Biochemist: The target is an ASCH domain-containing protein from Methanobrevibacter: MSYKVDKPVNVIKFHKKYYLKMLNGDKTQTMRLARKRLDVKENDIVTAVFPGWDKTLKIKILKIGYKQAKSITDDDAKREGFLTKEGLLNDLKGFYPNMDKWDRLYYYRFKVL

The starting design is a 65-residue minibinder: MTDKEVDEEYIRLVVKYGRPIREAALRGIGLDTYNQVSDYPSASPEERRITLALLRAFAAEVEAQ

Modelled complex:
């Protein structure tokens, strides 16, 4: 079957608009809907790739957690590289248009190496 | 400057000055610049050169303080 089945499991895709924020250390967290959970564990070193951009970053997963969208805070927004939680919520709605306040998200805190 | 050299200079400047740009945007100053610098990876080669020029101008303003 497909020769790409064994691609490295330690690659995470980010929208290329996040490259600067991650490089700066302004973005140290990403959130994904529970049904889109990333296959990573704490202390994994993974490659952040940015489709359409030829630069990558190495990141270390520091903490994995879980919360409902209604529990998103201004601290989450800061870690995600936004000025306010409203900015973060708008961004999440762009990726997940049907998300409501009860939807559950995994959060992955990381540092760029 | 080649496209590669433009990208390398962009990286150098955002590592050094990206935080000051974000901090200015938090105070409502230079939000358009912050957005344009953040969109660099999505920009055409011509737009990247324009963005680099803006970033250099911002860096000069930071150093003048």
């Amino acid at each position: 079957m497909s020769y790409k089945v064994d691609k490295p499991v330690n690659v995470i895709k980010f929208h290329k608009k996040y490259y600067l924020k991650m490089l700066n250390g302004d973005k140290t967290q990403t959130m994904r809907l529970a049904r889109k959970r990333l296959d990573v564990k704490e202390n994994d070193i993974v490659t952040a790739v940015f489709p359409g951009w030829d630069k990558t970053l190495k990141i270390k997963i520091l903490k994995i957690g879980y919360k409902q969208a209604k529990s998103i805070t201004d601290d989450d927004a800061k870690r995600e590289g936004f000025l306010t939680k409203e900015g973060l919520l708008n961004d999440l709605k762009g990726f997940y248009p049907n998300m409501d306040k009860w939807d559950r998200l995994y959060y992955y805190r990381f540092k760029v190496l | 400057m080649t496209d590669k050299e433009v990208d390398e200079e962009y990286i150098r400047l955002v590592v050094k000055y990206g935080r000051p740009i974000r901090e200015a945007a938090l105070r409502g100053i230079g939000l358009d610049t912050y957005n344009q610098v953040s969109d660099y990876p999505s920009a055409s080669p011509e737009e990247r050169r324009i963005t680099l020029a803006l970033l250099r101008a911002f860096a000069a303003e930071v150093e003048a303080q």

How does it sit on the target?

Structural biologist: All structures and outcomes here are computed predictions, not measurements. Along binder helix 1, Ile11, Val14, Val15, Arg22 and Leu26 meet the target's Tyr19, Leu20, Leu23, Asp26 and Leu83, respectively. On helix 2, Tyr34 lies against target Lys21, and Val37 against target Leu20. The binder's Asp7, Tyr40, Pro41 and, from helix 3, Arg48 gather around Trp53 in a target loop.

Biochemist: Call the best design so far the parent. What does I11L+R56K do to the binder?

Structural biologist: It scores about level with the parent, which stays. Leu11 keeps isoleucine's hydrophobic contact with target Tyr19 and adds target Lys55, but binder Val15 loses target Leu23, possibly an even trade. Position 56 has no lasting contact either way.

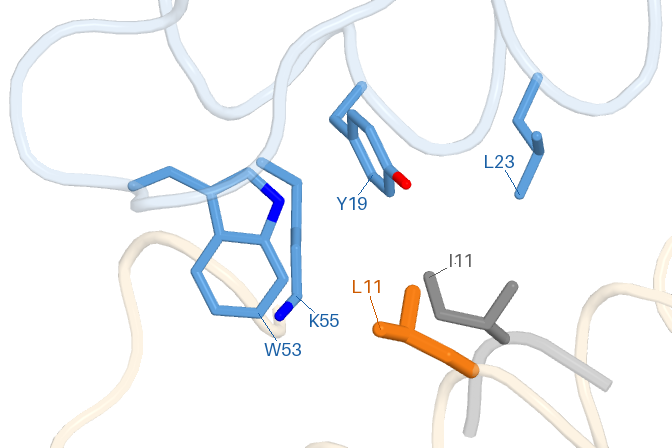
I11L beside target Tyr19, Leu23, Trp53 and Lys55, with the old side chain gray, the new one orange and target residues blue. The close-ups each come from a single predicted structure, whose polar contacts are dashed; the text goes by what most predictions agree on, which may be fewer bonds.

Biochemist: And A25V+R48Y?

Structural biologist: The calculation disfavors it. In the parent, Ala25 grazes target Leu83 and Arg48 rests on target Trp53. The mutant has no reliable placement, so its contacts cannot explain the loss.

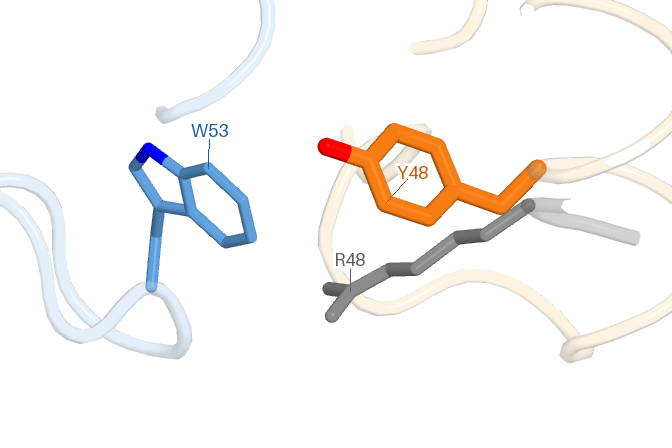
R48Y near target Trp53, overlaid on the parent's pose.

Biochemist: What about R19K+S38A+P41D?

Structural biologist: This mutant is less likely to bind, by the model. Binder Arg19 and Ser38 only brush the target, whereas Pro41 sits against target Lys16 and Trp53. Replacing its nonpolar ring with a carboxylate may be costly, though the new pose is uncertain.

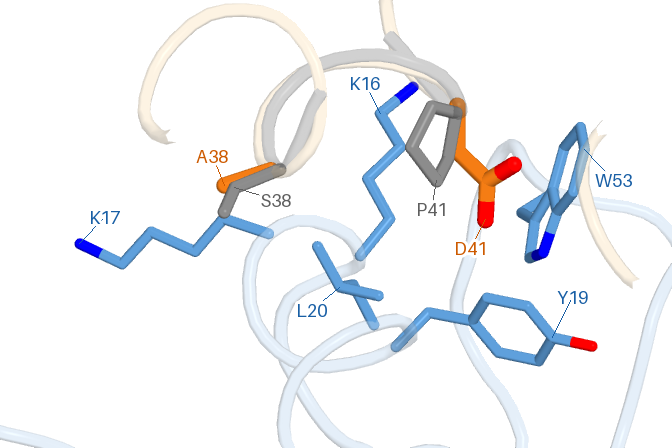
P41D and S38A near target Lys16, Leu20 and Trp53, overlaid on the parent's pose.

Biochemist: How does L31R+T33V+E47Q fare?

Structural biologist: Predicted affinity is essentially unchanged, and the mutations are not kept. None of the original residues holds a steady target contact, and the new Arg31 only skims target Leu83, which may explain the tolerance.

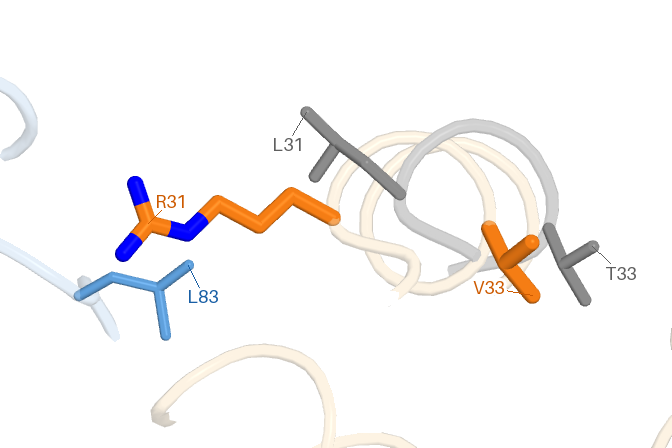
L31R and T33V with target Leu83.

Biochemist: And D7M+Y40L?

Structural biologist: The modelled interface deteriorates. Both original residues touch target Trp53. Methionine removes a negative charge near target Asp54, which might help, while leucine removes an aromatic ring. Without a dependable pose, I cannot separate the effects.

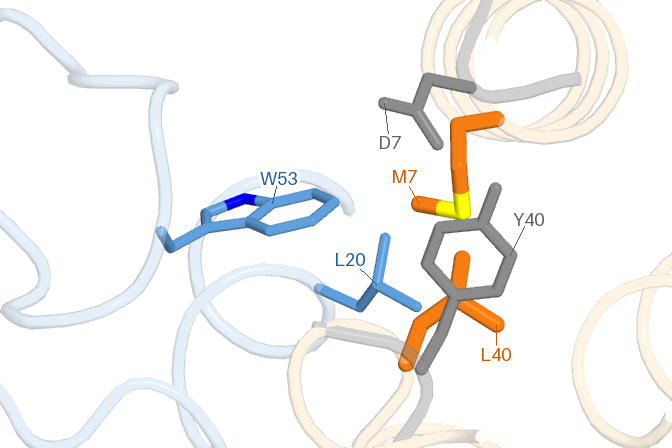
D7M and Y40L with target Leu20 and Trp53.

Biochemist: What happens with V15H+P41D?

Structural biologist: It is expected to reduce affinity. Polar groups replace nonpolar ones that meet target Leu23, Lys16 and Trp53, and the binding geometry is unresolved. Asp41 is again suspect, but again it has company.

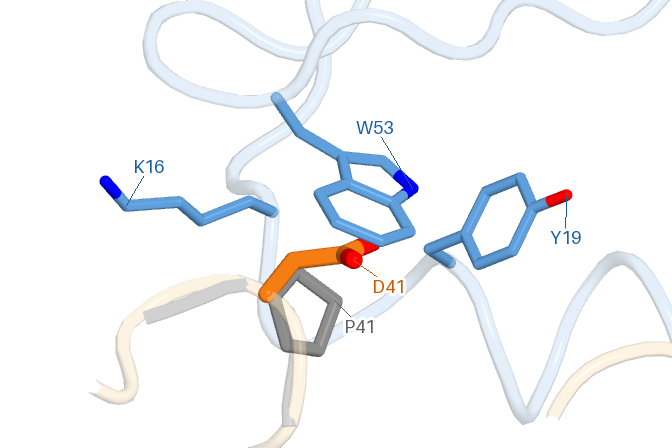
P41D near target Lys16, Tyr19 and Trp53, superimposed on the parent's pose.

Biochemist: How about Y10H+L26F+R48T?

Structural biologist: That scores below the parent. Binder Tyr10 lightly touches target Leu20, Leu26 meets target Leu83, and Arg48 meets target Trp53. Threonine may be too short to reach that indole, but the mutant cannot be placed with confidence.

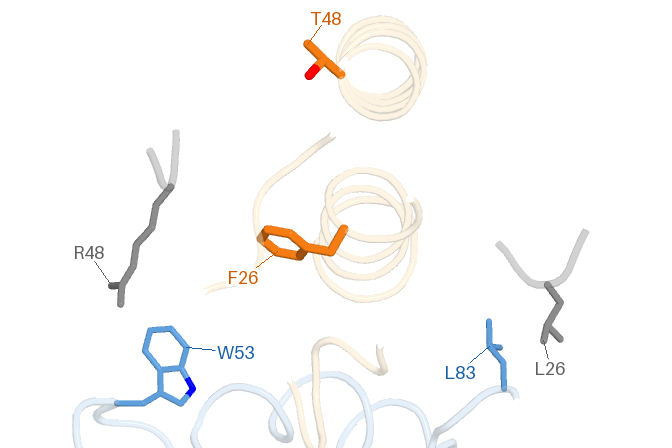
L26F and R48T with target Leu83 and Trp53, overlaid on the parent's pose.

Biochemist: And S38V+S42Q+R48F?

Structural biologist: It is disfavored by the calculation. Both binder serines sit at the fringe of target Lys16, and their replacements add bulk, while phenylalanine removes the positive charge beside target Trp53. No trustworthy pose shows which matters.

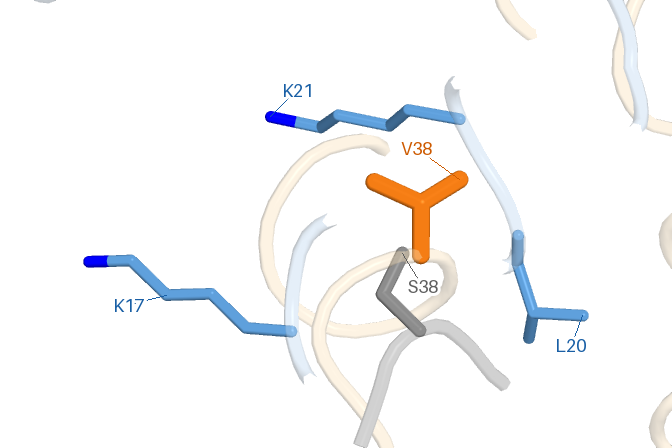
S38V with target Lys17, Leu20 and Lys21.

Biochemist: What does V15L+R19F+Y40I give?

Structural biologist: Binding becomes less likely, by the model. The mutations reshape side chains facing target Leu23, Asn24 and Trp53, leaving the pose in doubt. As with Y40L, an aliphatic residue replaces Tyr40, hinting that its ring is useful.

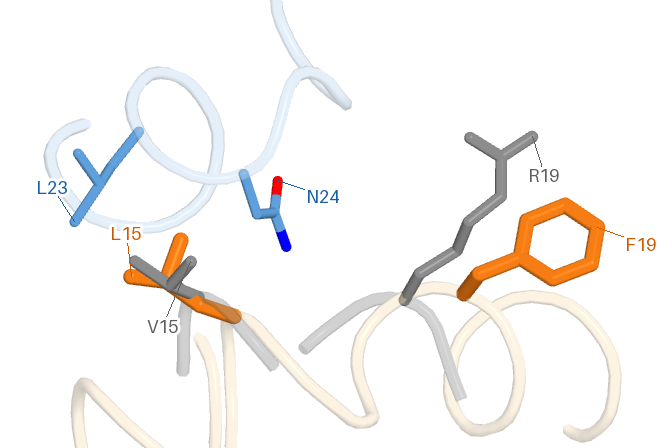
V15L and R19F with target Leu23 and Asn24.

Biochemist: And R22Y+L26E+G28K?

Structural biologist: The calculation has no real preference, so the parent stays. Tyr22 only grazes target Asp26, where arginine packs; Glu26 still meets target Leu83, presumably through its methylenes; and the loop residue Lys28 makes no stable contact. Binder Tyr10, Val14 and Arg19 gain target Leu20, Asn24 and Asp26, respectively, perhaps compensating, although Val37 loses target Leu20.

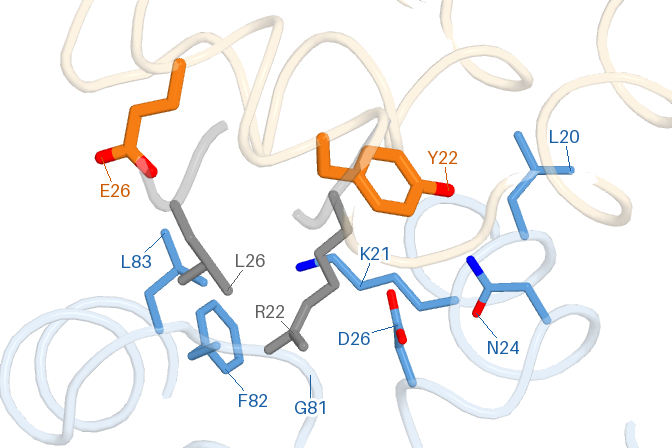
R22Y and L26E with target Leu20, Asn24, Asp26 and Leu83.

Biochemist: What about R22E+Y34L+S42N?

Structural biologist: Affinity is expected to fall. Glu22 would put a negative charge where arginine meets the acidic target Asp26, and Leu34 removes the ring lying on target Lys21. Either could hurt, but the new contacts are uncertain.

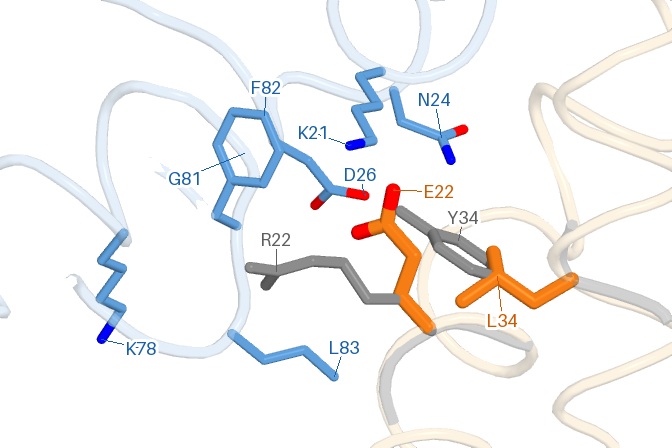
R22E and Y34L near target Lys21, Asp26 and Leu83, superimposed on the parent's pose.

Biochemist: How does I11L+I21L+R48K compare?

Structural biologist: It scores about the same and is not carried forward. These conservative mutations retain a hydrophobe at 11, originally against target Tyr19, and a long cation at 48, originally against target Trp53; Ile21 has no regular target partner. The mutant's pose is unreliable, however, so those contacts may not survive.

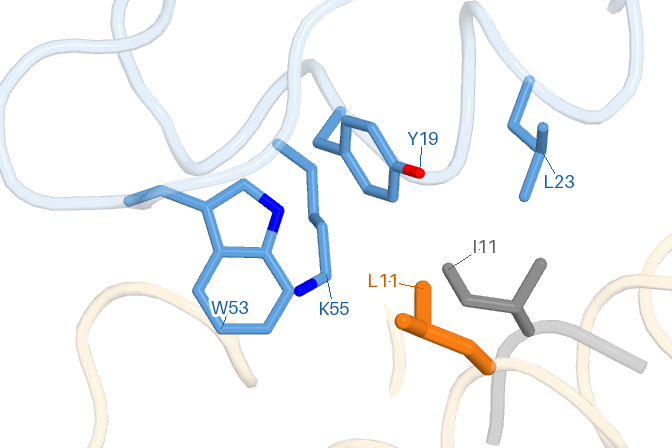
I11L with target Tyr19, Leu23, Trp53 and Lys55.

Biochemist: And R22L+V37A+P41T?

Structural biologist: Here the modelled interface deteriorates. The binder gives up its positive charge beside target Asp26, some bulk against target Leu20, and its proline against target Lys16 and Trp53. No clear pose emerges to apportion blame.

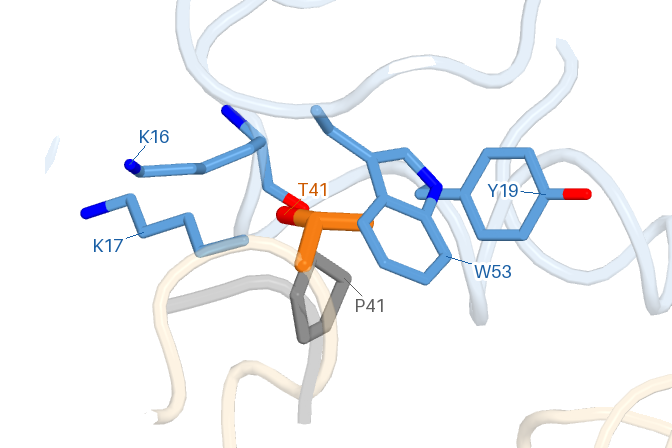
P41T near target Lys16 and Trp53, overlaid on the parent's pose.

Biochemist: What happens with Y10F+I29T?

Structural biologist: The modelled interface improves, and this mutant becomes the parent. Phe10 packs against target Leu20, which tyrosine only brushes, a natural pairing of nonpolar groups. Binder Tyr34 gains target Leu83, and Pro41 gains target Leu20 as Val37 loses it. Position 29 on helix 2 has no steady contact before or after, but could act indirectly, so neither mutation earns sole credit.

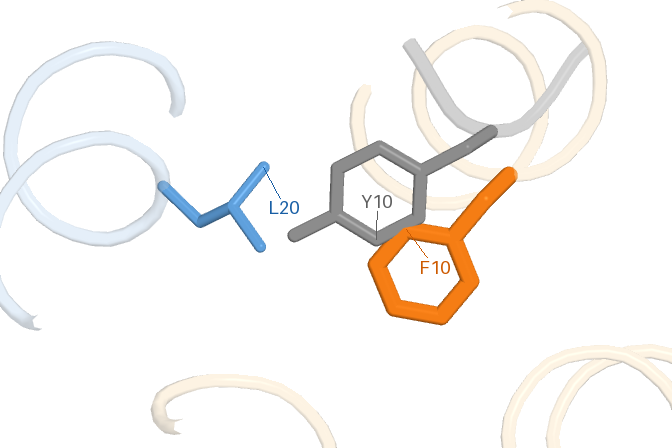
Y10F with target Leu20.

Biochemist: How about Y34F+D39Q+Y40R?

Structural biologist: It scores far below the new parent. There, Tyr34 lies on target Lys21 and Leu83, Asp39 skims target Lys17, and Tyr40 meets target Trp53. Removing an acid and adding arginine near a lysine-rich target helix may be unfavorable, though the mutant's placement is unresolved.

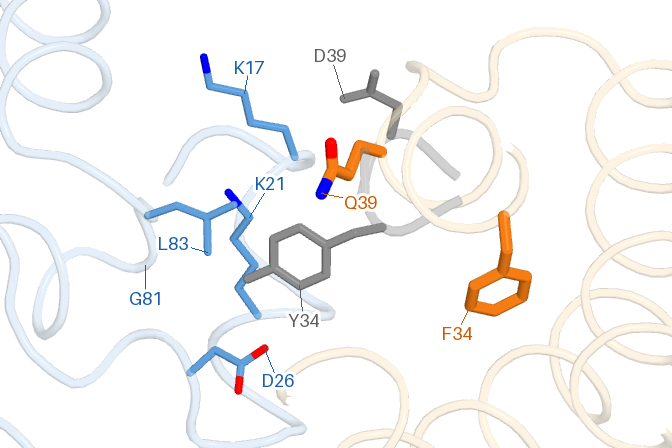
Y34F and D39Q near target Lys17, Lys21 and Leu83, overlaid on the parent's pose.

Biochemist: And E8N+I11R+R22E?

Structural biologist: The calculation strongly disfavors it. The parent's Arg22 forms a salt bridge with target Asp26, and Ile11 rests on target Lys55; Glu8 has no steady partner. Glu22 and Arg11 would each face a like charge, so repulsion is plausible, with no credible pose to confirm it.

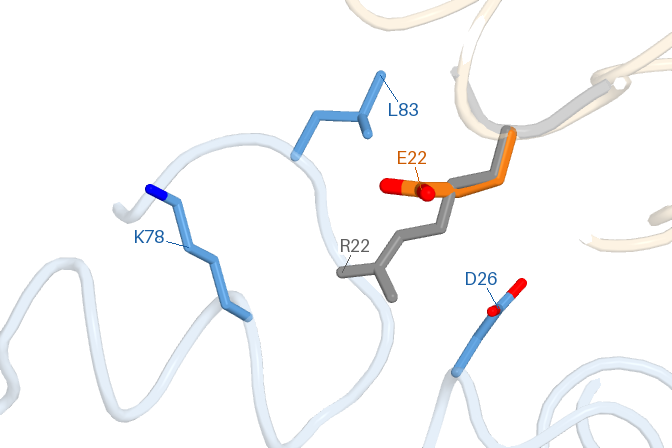
R22E near target Asp26, Lys78 and Leu83, superimposed on the parent's pose.

Biochemist: What does F10Y+Y34F+T51F do?

Structural biologist: It is expected to enhance affinity greatly, and becomes the parent. The restored Tyr10 stays on target Leu20, and Phe34 keeps target Lys21 and Leu83, so that packing needs no hydroxyl at 34. Phe51 on helix 3, like threonine, makes no lasting target contact. Binder Ile11, Val14 and Ala25 gain target Leu20, Asn24 and Leu83, respectively, while Asp7 and Arg48 leave target Trp53 and Pro41 leaves target Leu20. Helix 1 may be seating better, but no mutation is isolated. Since Y34F appears here too, the earlier loss with it more likely involves D39Q or Y40R.

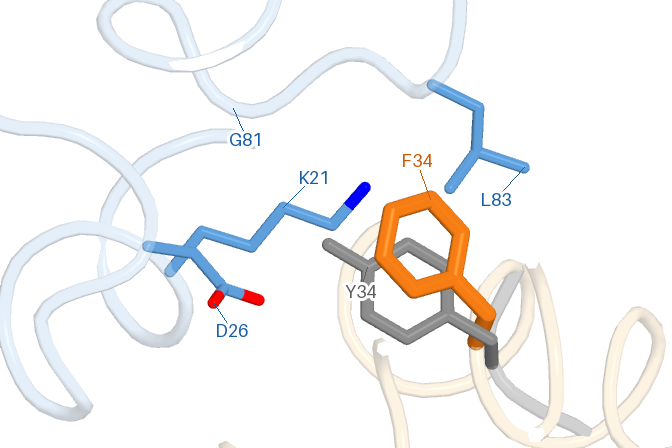
Y34F with target Lys21, Asp26, Gly81 and Leu83.

Biochemist: And S38Y+P41I?

Structural biologist: By the model, it is much less likely to bind, and the parent stays. Ser38 hydrogen-bonds to target Lys21; Tyr38 instead lies against target Leu20 and Lys21 and hydrogen-bonds to target Asn24 and Asp26. Ile41 keeps proline's partners and adds target Leu20, and binder Asp7 regains target Trp53. Yet binder Ala25, Val37 and Tyr40 lose target Leu83, Leu20 and Trp53, respectively. The larger side chains may make their contacts by displacing others.

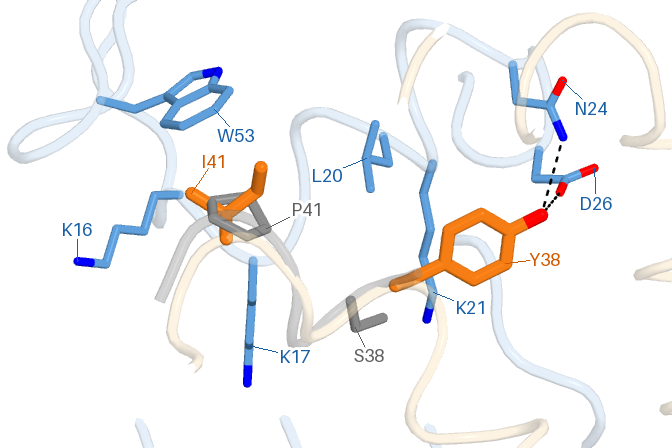
S38Y and P41I with target Lys16, Leu20, Lys21, Asn24, Asp26 and Trp53.

Biochemist: Which design comes out best overall?

Structural biologist: The one carrying I29T+Y34F+T51F relative to the start, with position 10 back to tyrosine. It scores far above the starting design, and its interface is predicted with confidence: MTDKEVDEEYIRLVVKYGRPIREAALRGTGLDTFNQVSDYPSASPEERRIFLALLRAFAAEVEAQ

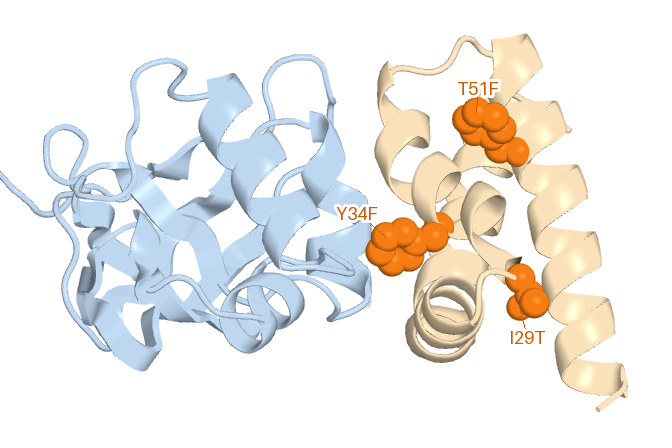
The final complex, with the target pale blue, the binder pale orange and the side chains of I29T, Y34F and T51F as orange spheres.

Biochemist: So what does this target want from a binder?

Structural biologist: The predictions favor aliphatic and aromatic side chains around target Leu20, supplied by binder Tyr10, Ile11, Val14, Val37 and Tyr40, with Val15 on target Leu23. Binder Ala25, Leu26 and Phe34 cover target Leu83, and Tyr40 and Pro41 present rings to target Trp53. Among polar residues, they favor Arg22, which meets target Asp26 and Lys78 and hydrogen-bonds to the backbone of target Phe82, and a small Ser38 bonding to target Lys21. Binder Thr29 and Phe51 accompany the gains without steady target contacts, so positions outside the interface may matter too.

The calculations disfavor mutants with an acid at 22, a nonaromatic residue at 40, a replacement for Pro41 or extra bulk at 38, though each of these comes alongside other mutations. New contacts alone do not ensure better predicted binding; what the rest of the interface gives up also appears to count.